Two helices against a DUF2384 domain: a substitution-by-substitution reading

The target is a DUF2384 domain-containing protein from Pseudomonas, and the chain modelled here may be just one domain of it.

Target sequence: MDAVDLPRMSVPALMEYLRAADGVSVSLERYLQVFAMHPETLAARAGVTCRELSHTPESAPVQAFIRDALRVVLMLAESGSSLDRVIFCFRNEPLPAFDYRTAEELVSAGKTDHVLQFIESWLAGAQG

The binder is a 63-residue minibinder built mainly from two helices.

Starting design: DEIKELFEEANERLREIFNKARDKALAKGDKKKLKLAVKFFKRILWKLFYLYQKYLRKKKKKR

Predicted complex (target, then binder):
């Protein structure tokens, strides 16, 4: 059952969809669905084993990666692009300023603030 | 559905191929190969994305 319509979905609706039952953490299952991501890939990005991911999705390293990824996605969405394009760019667009790493790779490497600063500067300066 | 799975698998394989080519070109300092790999990857990647979005639009119009 796929109730998520990313091309027409608002940012607040996405964030509510991703909120886990505990009201604090981000739902791993829903994040994987929305980002079209294999659990093994997310485990590698967060620096945990697949067993750790399965047993403790609310753990600090898993939640830190997911929250940072969402911070970048939310800032990219300020461009006005639909969430499907924004998430696709986050996962796939090679960034020339970062040796053609993607934003997802940079978040995994602990470079989230560098990526956010880059995007914020681009949004503020490039358009006027 | 089967088309969604095909798109996701194709996208993952394309990323893997590109990442290997990128990392190899970066290690060698081969800027020409790097730029070519990036150009090729982006062209295929965005075509794949647009075709899948077109499929989704057609699927939503059906009852």
């Amino acid at each position: 059952m796929d109730a998520v319509d990313l091309p027409r979905m608002s940012v607040p609706a996405l964030m509510e969809y991703l909120r886990a039952a505990d009201g604090v953490s981000v739902s791993l299952e829903r994040y994987l669905q929305v980002f079209a991501m294999h659990p093994e890939t997310l485990a590698a990005r967060a620096g945990v084993t697949c067993r750790e991911l399965s047993h403790t999705p609310e753990s600090a390293p898993v939640q830190a990666f997911i929250r940072d990824a969402l911070r970048v996605v939310l800032m990219l969405a300020e461009s006005g692009s639909s969430l499907d394009r924004v998430i696709f760019c986050f996962r796939n667009e090679p960034l020339p300023a970062f040796d053609y790493r993607t934003a997802e790779e940079l978040v995994s490497a602990g470079k989230t603030d560098h990526v956010l600063q880059f995007i914020e500067s681009w949004l503020a300066g490039a358009q006027g | 559905d089967e088309i969604k799975e095909l798109f996701e698998e194709a996208n993952e394989r394309l990323r893997e191929i590109f990442n290997k080519a990128r990392d190899k070109a970066l290690a060698k300092g081969d800027k020409k190969k790097l730029k070519l790999a990036v150009k090729f990857f982006k062209r295929i990647l965005w075509k794949l994305f647009y075709l899948y979005q077109k499929y989704l639009r057609k699927k939503k119009k059906k009852r």

In the starting pose, both helices lie across a mixed surface of the target. Phe7, Leu45, Trp46 and Phe49 of the binder gather around target Phe88, with Arg85 and Asn92 nearby. Phe18 and Phe41 rest against target Pro94, while Leu34 and Val38 cover target Tyr100. Charge frames this greasy core: binder Arg22 pairs with target Glu105, Lys42 with Glu93, and Lys60 with Asp5. Every structure here, and every gain, loss or tie, is a computed estimate, not a laboratory measurement.

Each round is compared with the incumbent, the best design so far, which at first is the starting design.

1. Round 1 combines Leu26Met in helix 1 with Phe41Ala in helix 2, and the pair is predicted to impair binding severely. Met26 still rests against target Asp99, as Leu26 did, but Ala41 loses Phe41's contact with target Pro94. A new salt bridge from binder Glu12 to target Arg91 does not compensate. The lost nonpolar surface at 41 probably contributes, though the two changes are not separated. The incumbent stays.

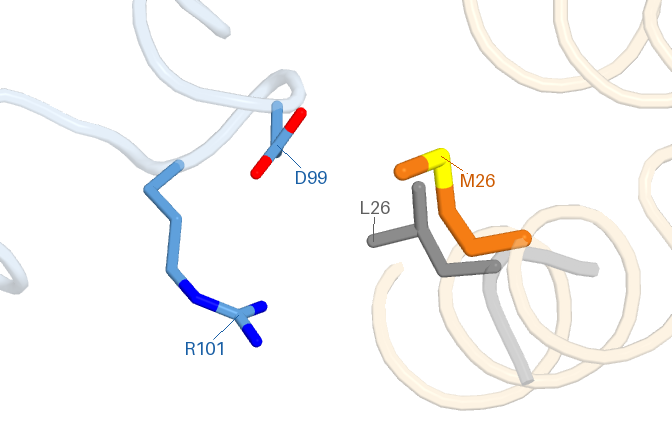
Leu26Met on the binder, with the old side chain in gray, the new one in orange, and target residues Asp99 and Arg101 in blue. Here and below, any dashes link polar atoms that lie close in one sampled model; the text follows the consensus of the predictions, so the two can differ.

2. Round 2 makes three substitutions: Lys4Arg in helix 1, and Tyr50Met and Lys60Ala in helix 2. Predicted affinity is lower than the incumbent's, which is kept. Position 4 only grazes the target before and after. Met50 loses Tyr50's hydrogen bond to target Arg85, and Ala60 gives up the salt bridge to target Asp5. Fewer polar contacts may explain the drop, but no single change can be blamed.

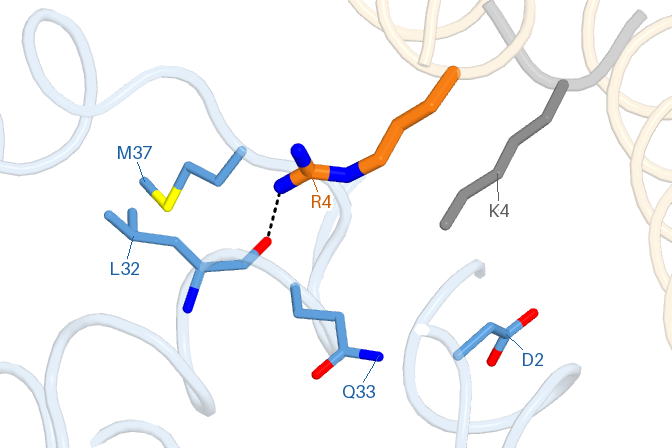
Lys4Arg on the binder, near target residues Asp2, Leu32, Gln33 and Met37.

3. Round 3 tests Phe7Val alone, near the start of helix 1, and predicted binding is reduced. Phe7 lies against target Phe88; Val7 has no steady contact with the target, and nearby Asn11 also loses its hydrogen bond to target Asn92. Valine is probably too small to cover the aromatic ring that phenylalanine reached. The incumbent is unchanged.

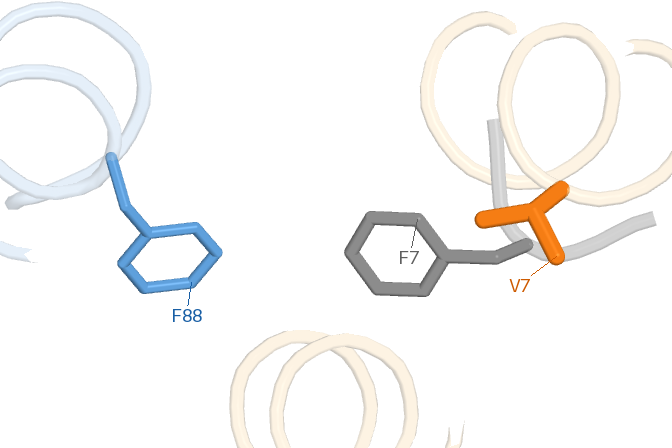
Phe7Val on the binder, beside target Phe88.

4. Round 4 changes Arg15Ser in helix 1 with Lys42Met and Leu45Asn in helix 2. Together they are predicted to weaken binding by a wide margin, so the incumbent remains. Before the change, Arg15 hydrogen-bonds to target Asn92, Lys42 pairs with Glu93, and Leu45 rests on Phe88 and Asn92. The variant has no reliably modelled pose, so its new contacts cannot be read. Removing two positive charges and a nonpolar side chain at once may be too much, but their shares are unknown.

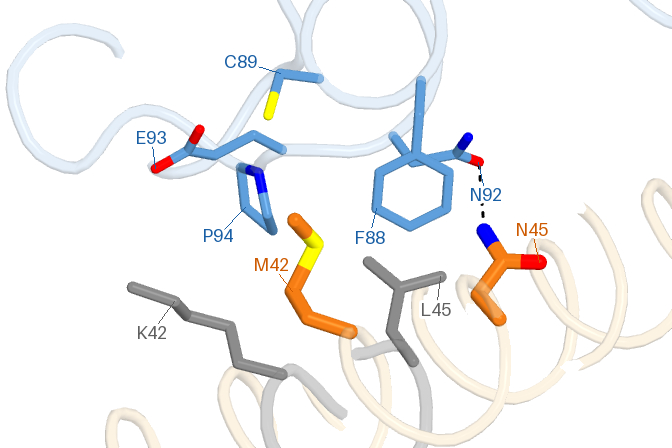
Lys42Met and Leu45Asn on the binder, near target residues Phe88, Cys89, Asn92, Glu93 and Pro94.

5. Round 5 joins Lys4Arg in helix 1 to Leu34Met and Phe49Asn in helix 2, and predicted affinity is much lower. The incumbent holds. Met34 keeps Leu34's contact with target Tyr100, and position 4 remains marginal. Asn49 still touches target Phe88 but loses Asp84 and Arg85. That smaller, more polar side chain may contribute, yet the contacts alone do not account for so large a drop.

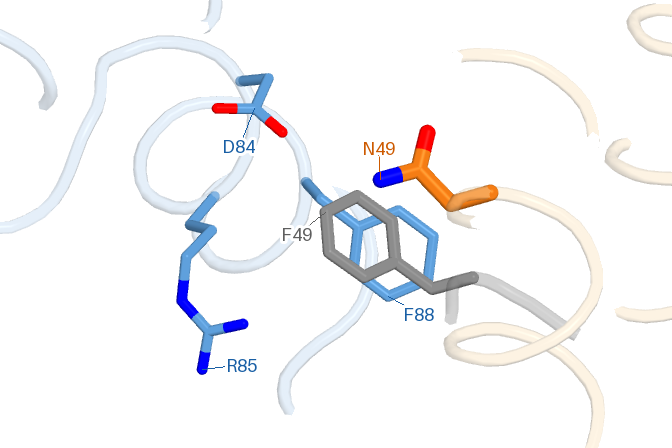
Phe49Asn on the binder, near target residues Asp84, Arg85 and Phe88.

6. Round 6 is a single substitution, Asp1Ser, in the loop at the binder's first residue. It is predicted to improve binding, and the variant becomes the incumbent. Neither Asp1 nor Ser1 makes a steady contact with the target, and no other contact changes. Serine removes a negative charge, but nothing at the interface shows why that should help.

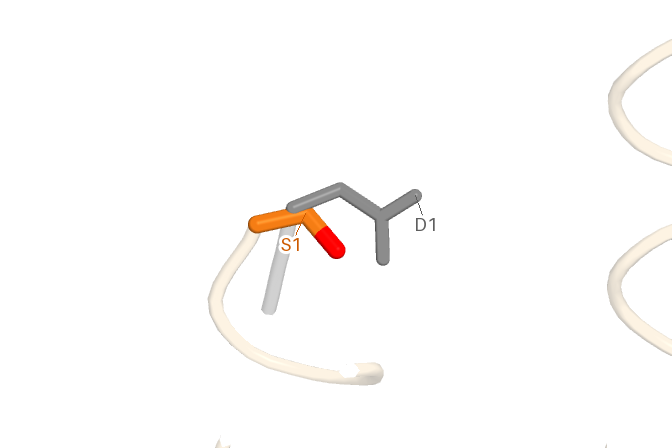
Asp1Ser on the binder, with no target residue close enough to be drawn.

7. Round 7 pairs Asn19Ala in helix 1 with Trp46Gln in helix 2. Predicted binding is improved, and both changes are carried forward. Position 19 stays at the fringe of target Glu105. Trp46 had lain across target Arg85, Phe88 and Cys89, whereas Gln46 has no steady contact. Elsewhere, binder Glu12 gains a salt bridge to target Arg91 and Glu9 a hydrogen bond to His38, but Asp23 and Lys60 lose their salt bridges. The new polar contacts may help, though this mixed ledger does not settle the matter.

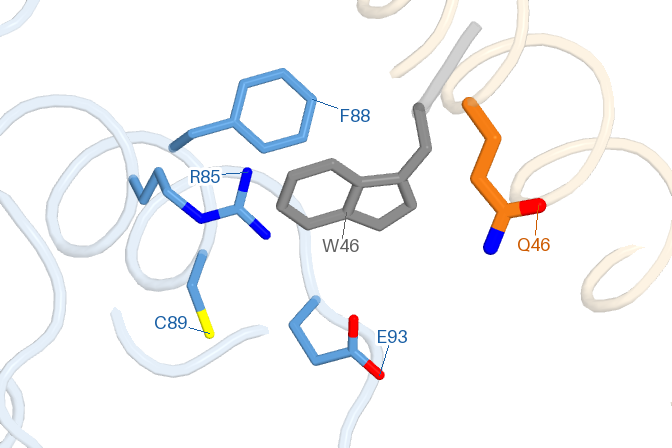
Trp46Gln on the binder, near target residues Arg85, Phe88, Cys89 and Glu93.

8. Round 8 introduces Phe18Tyr in helix 1, with Leu45Met and Gln46Glu in helix 2. The trio is predicted to strengthen binding and becomes the incumbent. Tyr18 keeps Phe18's contact with target Pro94 and adds a hydrogen bond to the backbone of Tyr100. Met45 still covers target Phe88 and Asn92. Glu46 forms a salt bridge with target Arg85, despite sitting near the like-charged Glu93. Added polar contacts at 18 and 46 are a plausible source of the gain, but their effects are not separated.

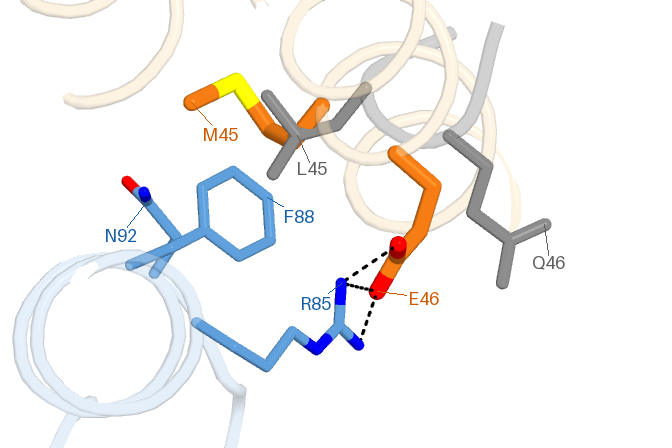
Leu45Met and Gln46Glu on the binder, near target residues Arg85, Phe88 and Asn92.

9. Round 9 shortens one acidic side chain in helix 1, Glu12Asp, and predicted binding is essentially unchanged. The incumbent is retained. Glu12 bonds to target Thr41 and Arg91 and rests against His38; Asp12 only grazes all three. Aspartate keeps the negative charge but is shorter, which may explain the looser contacts. Their loss has little predicted cost.

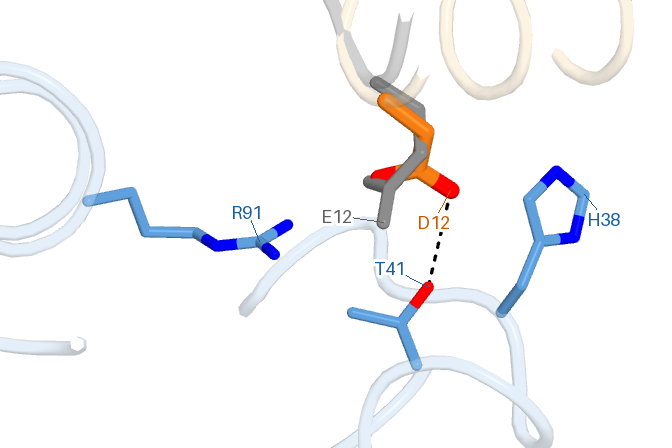
Glu12Asp on the binder, near target residues His38, Thr41 and Arg91.

10. Round 10 substitutes Arg22Tyr in helix 1, and this lone change is predicted to impair binding drastically. The incumbent stays. Arg22 pairs with target Glu105, hydrogen-bonds to the backbone of Tyr100 and lies along Tyr100 and Arg101. The variant's pose is too uncertain to read. Tyrosine carries no positive charge to answer Glu105, a likely part of the problem.

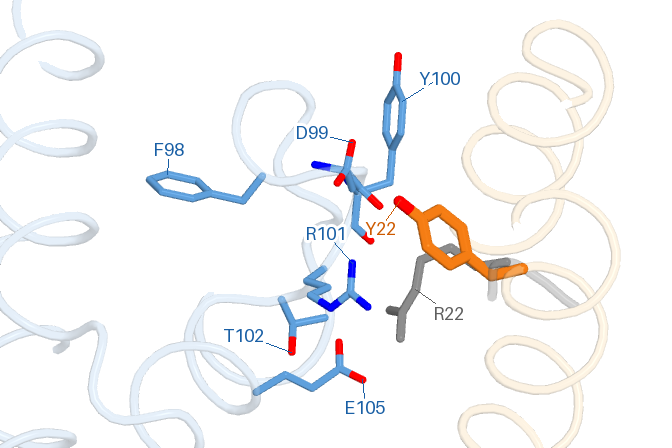
Arg22Tyr on the binder, laid onto the earlier design's pose, near target residues Phe98, Asp99, Tyr100, Arg101, Thr102 and Glu105.

11. Round 11 couples Glu8Lys in helix 1 with Phe41Ile in helix 2, and predicted affinity is lower. Neither change is kept. Lys8 actually touches more of the target, reaching Met37 and His38 as well as Ala36. Ile41, however, only brushes Pro94, where Phe41 rested on both Asn92 and Pro94. The smaller nonpolar side chain may cost useful coverage, although the charge reversal at 8 is tested at the same time.

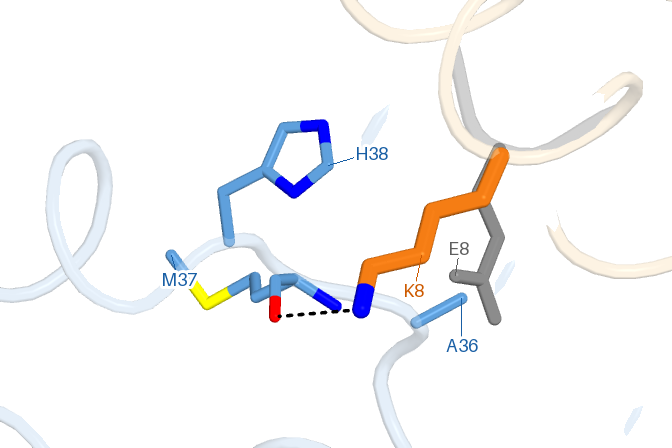
Glu8Lys on the binder, near target residues Ala36, Met37 and His38.

12. Round 12 tries Gln53Phe in helix 2, and on its own it is predicted to weaken binding. The incumbent remains. Gln53 merely skims target Pro7 and Asp84, while Phe53 settles against Pro7. The added contact would suggest a gain, so the interface does not explain this result.

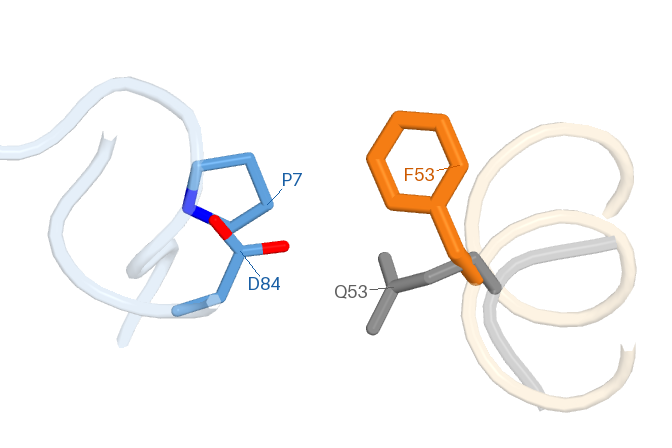
Gln53Phe on the binder, near target residues Pro7 and Asp84.

13. Round 13 alters helix 2 twice, with Phe49Trp and Lys60Leu. Predicted binding is about level with the incumbent, which is kept. Trp49 covers the same target residues as Phe49: Asp84, Arg85 and Phe88. Leu60 cannot replace Lys60's salt bridge to Asp5, being uncharged. Either that contact matters little here or another change offsets its loss.

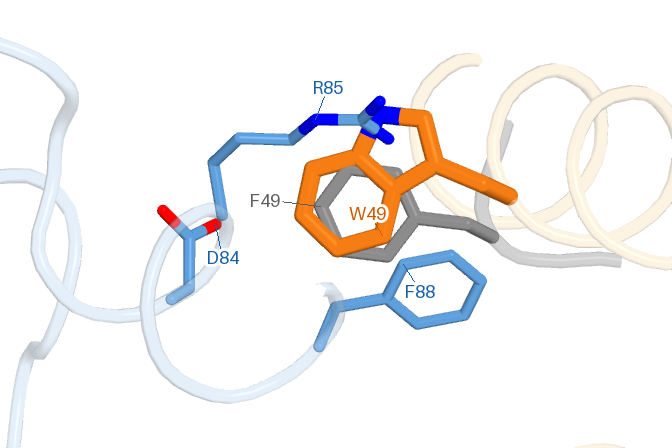
Phe49Trp on the binder, near target residues Asp84, Arg85 and Phe88.

14. Round 14 places Phe49Asn alone in the incumbent, and no real change in predicted affinity follows. The incumbent stands. Asn49 lets go of target Asp84 and Arg85 but still touches Phe88. That remaining contact may be enough in this background, where neighboring side chains also cover Phe88.

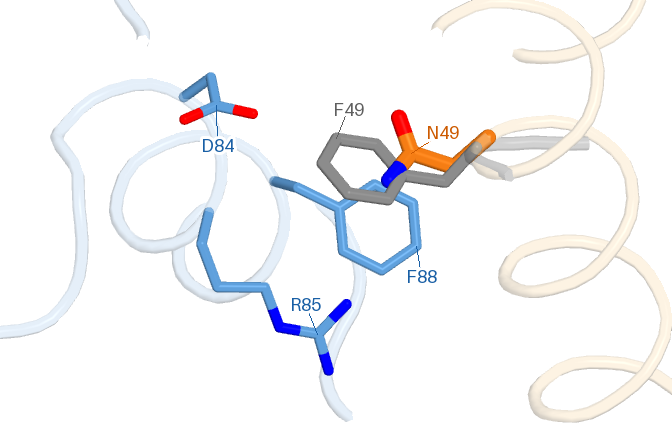
Phe49Asn on the binder, near target residues Asp84, Arg85 and Phe88.

15. Round 15 combines Glu8Ile and Arg22Glu in helix 1 with Phe49Asn in helix 2. The set is predicted to weaken binding greatly, leaving the incumbent in place. No dependable pose emerges to show the new contacts. Glu22 would put a negative charge where Arg22 had paired with target Glu105, so repulsion is a reasonable suspect. Phe49Asn alone was neutral in this background, but Glu8Ile is not isolated.

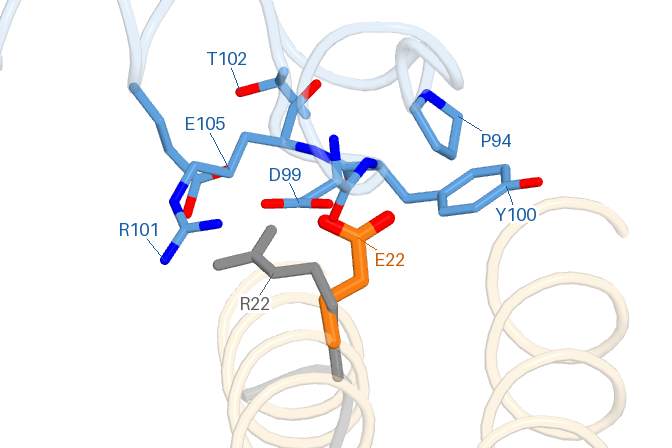
Arg22Glu on the binder, laid onto the earlier design's pose, near target residues Pro94, Asp99, Tyr100, Arg101, Thr102 and Glu105.

16. Round 16 makes three helix 2 substitutions, Lys42Arg, Glu46Trp and Lys59Leu, and predicted binding is effectively unchanged. The incumbent is kept. Arg42 preserves the positive charge and the salt bridge to target Glu93. Trp46 trades the salt bridge to Arg85 for broader contact with Arg85, Phe88 and Cys89, plus a hydrogen bond to Glu93. Position 59 touches nothing steadily in either form. These exchanges may roughly balance.

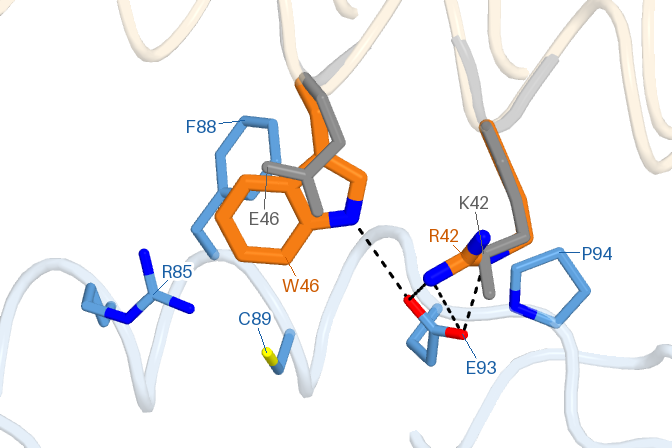
Lys42Arg and Glu46Trp on the binder, near target residues Arg85, Phe88, Cys89, Glu93 and Pro94.

17. Round 17 joins Arg22Asp in helix 1 to Met45Phe in helix 2, and predicted affinity is far lower. The incumbent survives. Again the variant's placement is not trustworthy enough to compare contacts. Asp22 reverses the charge that had faced target Glu105, which probably hurts; the effect of the bulkier, aromatic Phe45 cannot be separated.

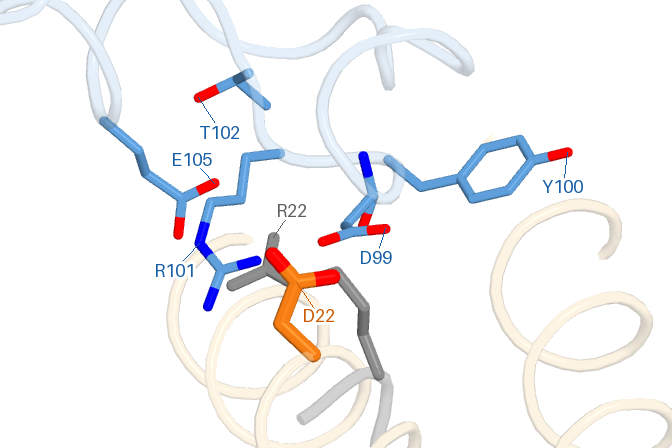
Arg22Asp on the binder, laid onto the earlier design's pose, near target residues Asp99, Tyr100, Arg101, Thr102 and Glu105.

18. Round 18 makes three changes in helix 1, Glu9Pro, Tyr18Phe and Leu26Ser, and they are predicted to impair binding badly. The incumbent is unchanged. Phe18 keeps target Pro94 but loses the hydrogen bond to the backbone of Tyr100, and Ser26 loses Leu26's contact with Asp99. Pro9 may do harm of another kind, since proline tends to disrupt helices. The three effects remain entangled.

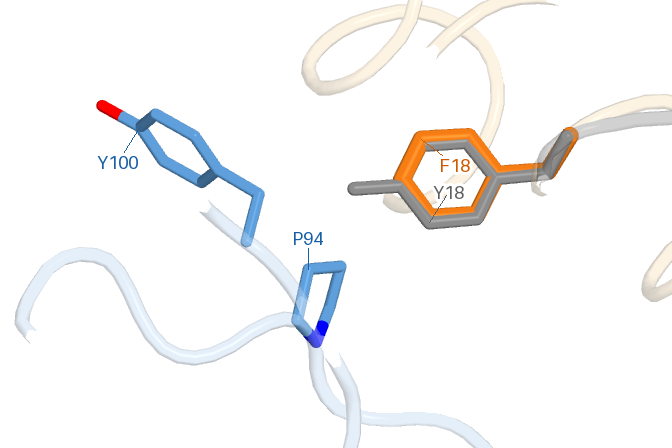
Tyr18Phe on the binder, near target residues Pro94 and Tyr100.

19. Round 19 adds three nonpolar side chains: Glu8Phe and Glu9Leu in helix 1, and Glu46Phe in helix 2. Predicted binding is reduced, and the incumbent is not replaced. Phe8 still rests against target Ala36, and Leu9 loses a marginal touch on His38. Phe46 stays on Phe88 but, lacking charge, drops the salt bridge to Arg85. That loss may matter in this combination, though it is not tested alone.

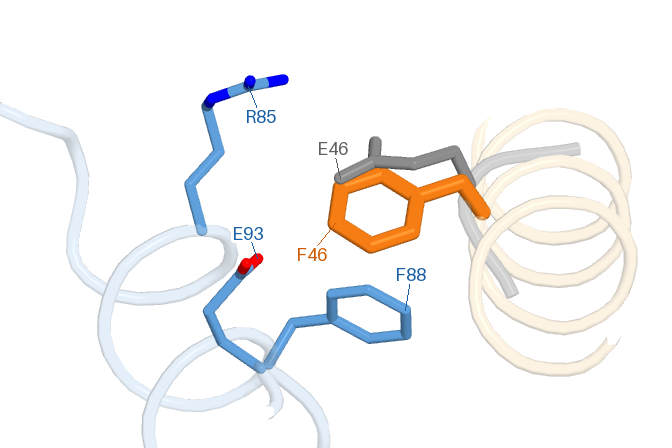
Glu46Phe on the binder, near target residues Arg85, Phe88 and Glu93.

The best design overall is therefore the one from round 8. It carries Asp1Ser, Phe18Tyr, Asn19Ala, Leu45Met and, at position 46, glutamate in place of the original tryptophan. Its predicted binding is far better than the starting design's, and its modelled pose is confident.

Final design: SEIKELFEEANERLREIYAKARDKALAKGDKKKLKLAVKFFKRIMEKLFYLYQKYLRKKKKKR

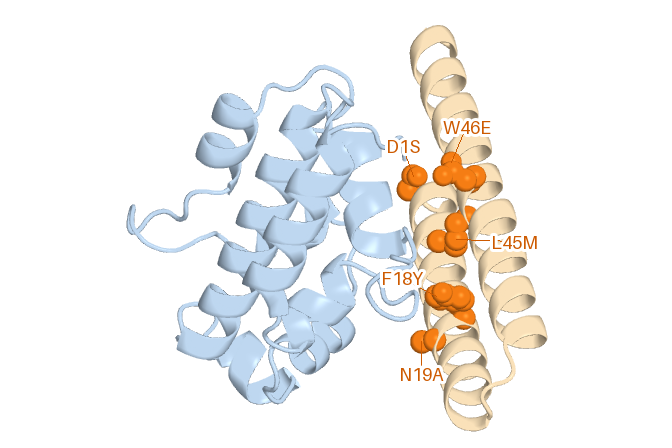
The whole final complex, with the target in pale blue, the binder in pale orange, and the side chains that differ from the start as orange spheres.

What does this target want from a binder? The predictions most clearly favor arginine at 22, beside target Tyr100, Arg101 and Glu105: tyrosine alone is very costly there, and both acidic replacements appear in very poor combinations. They also favor a large aromatic at 7 to cover Phe88, since valine alone falls short. Phenylalanine at 41, against Pro94, looks worth keeping, though its smaller replacements were only tested alongside other changes.

Elsewhere the advice is softer. A positive charge at 42 suits Glu93, and arginine serves in a neutral combination. Leucine or methionine at 45 fits beside Phe88 and Asn92, while asparagine and phenylalanine appear only in failing sets. Tyrosine at 18 and glutamate at 46 belong to a favorable trio, but tryptophan at 46 also appears in a neutral one. Position 49 tolerates phenylalanine or asparagine in the final background, and probably tryptophan; position 12 accepts glutamate or aspartate. Lysine at 60 offers a salt bridge to Asp5 that may be dispensable.

Avoid losing the positive charge at 22, shrinking Phe7, or placing phenylalanine at 53. Treat proline at 9 with suspicion. The serine at position 1 is a reminder that some predicted gains have no visible cause at the interface.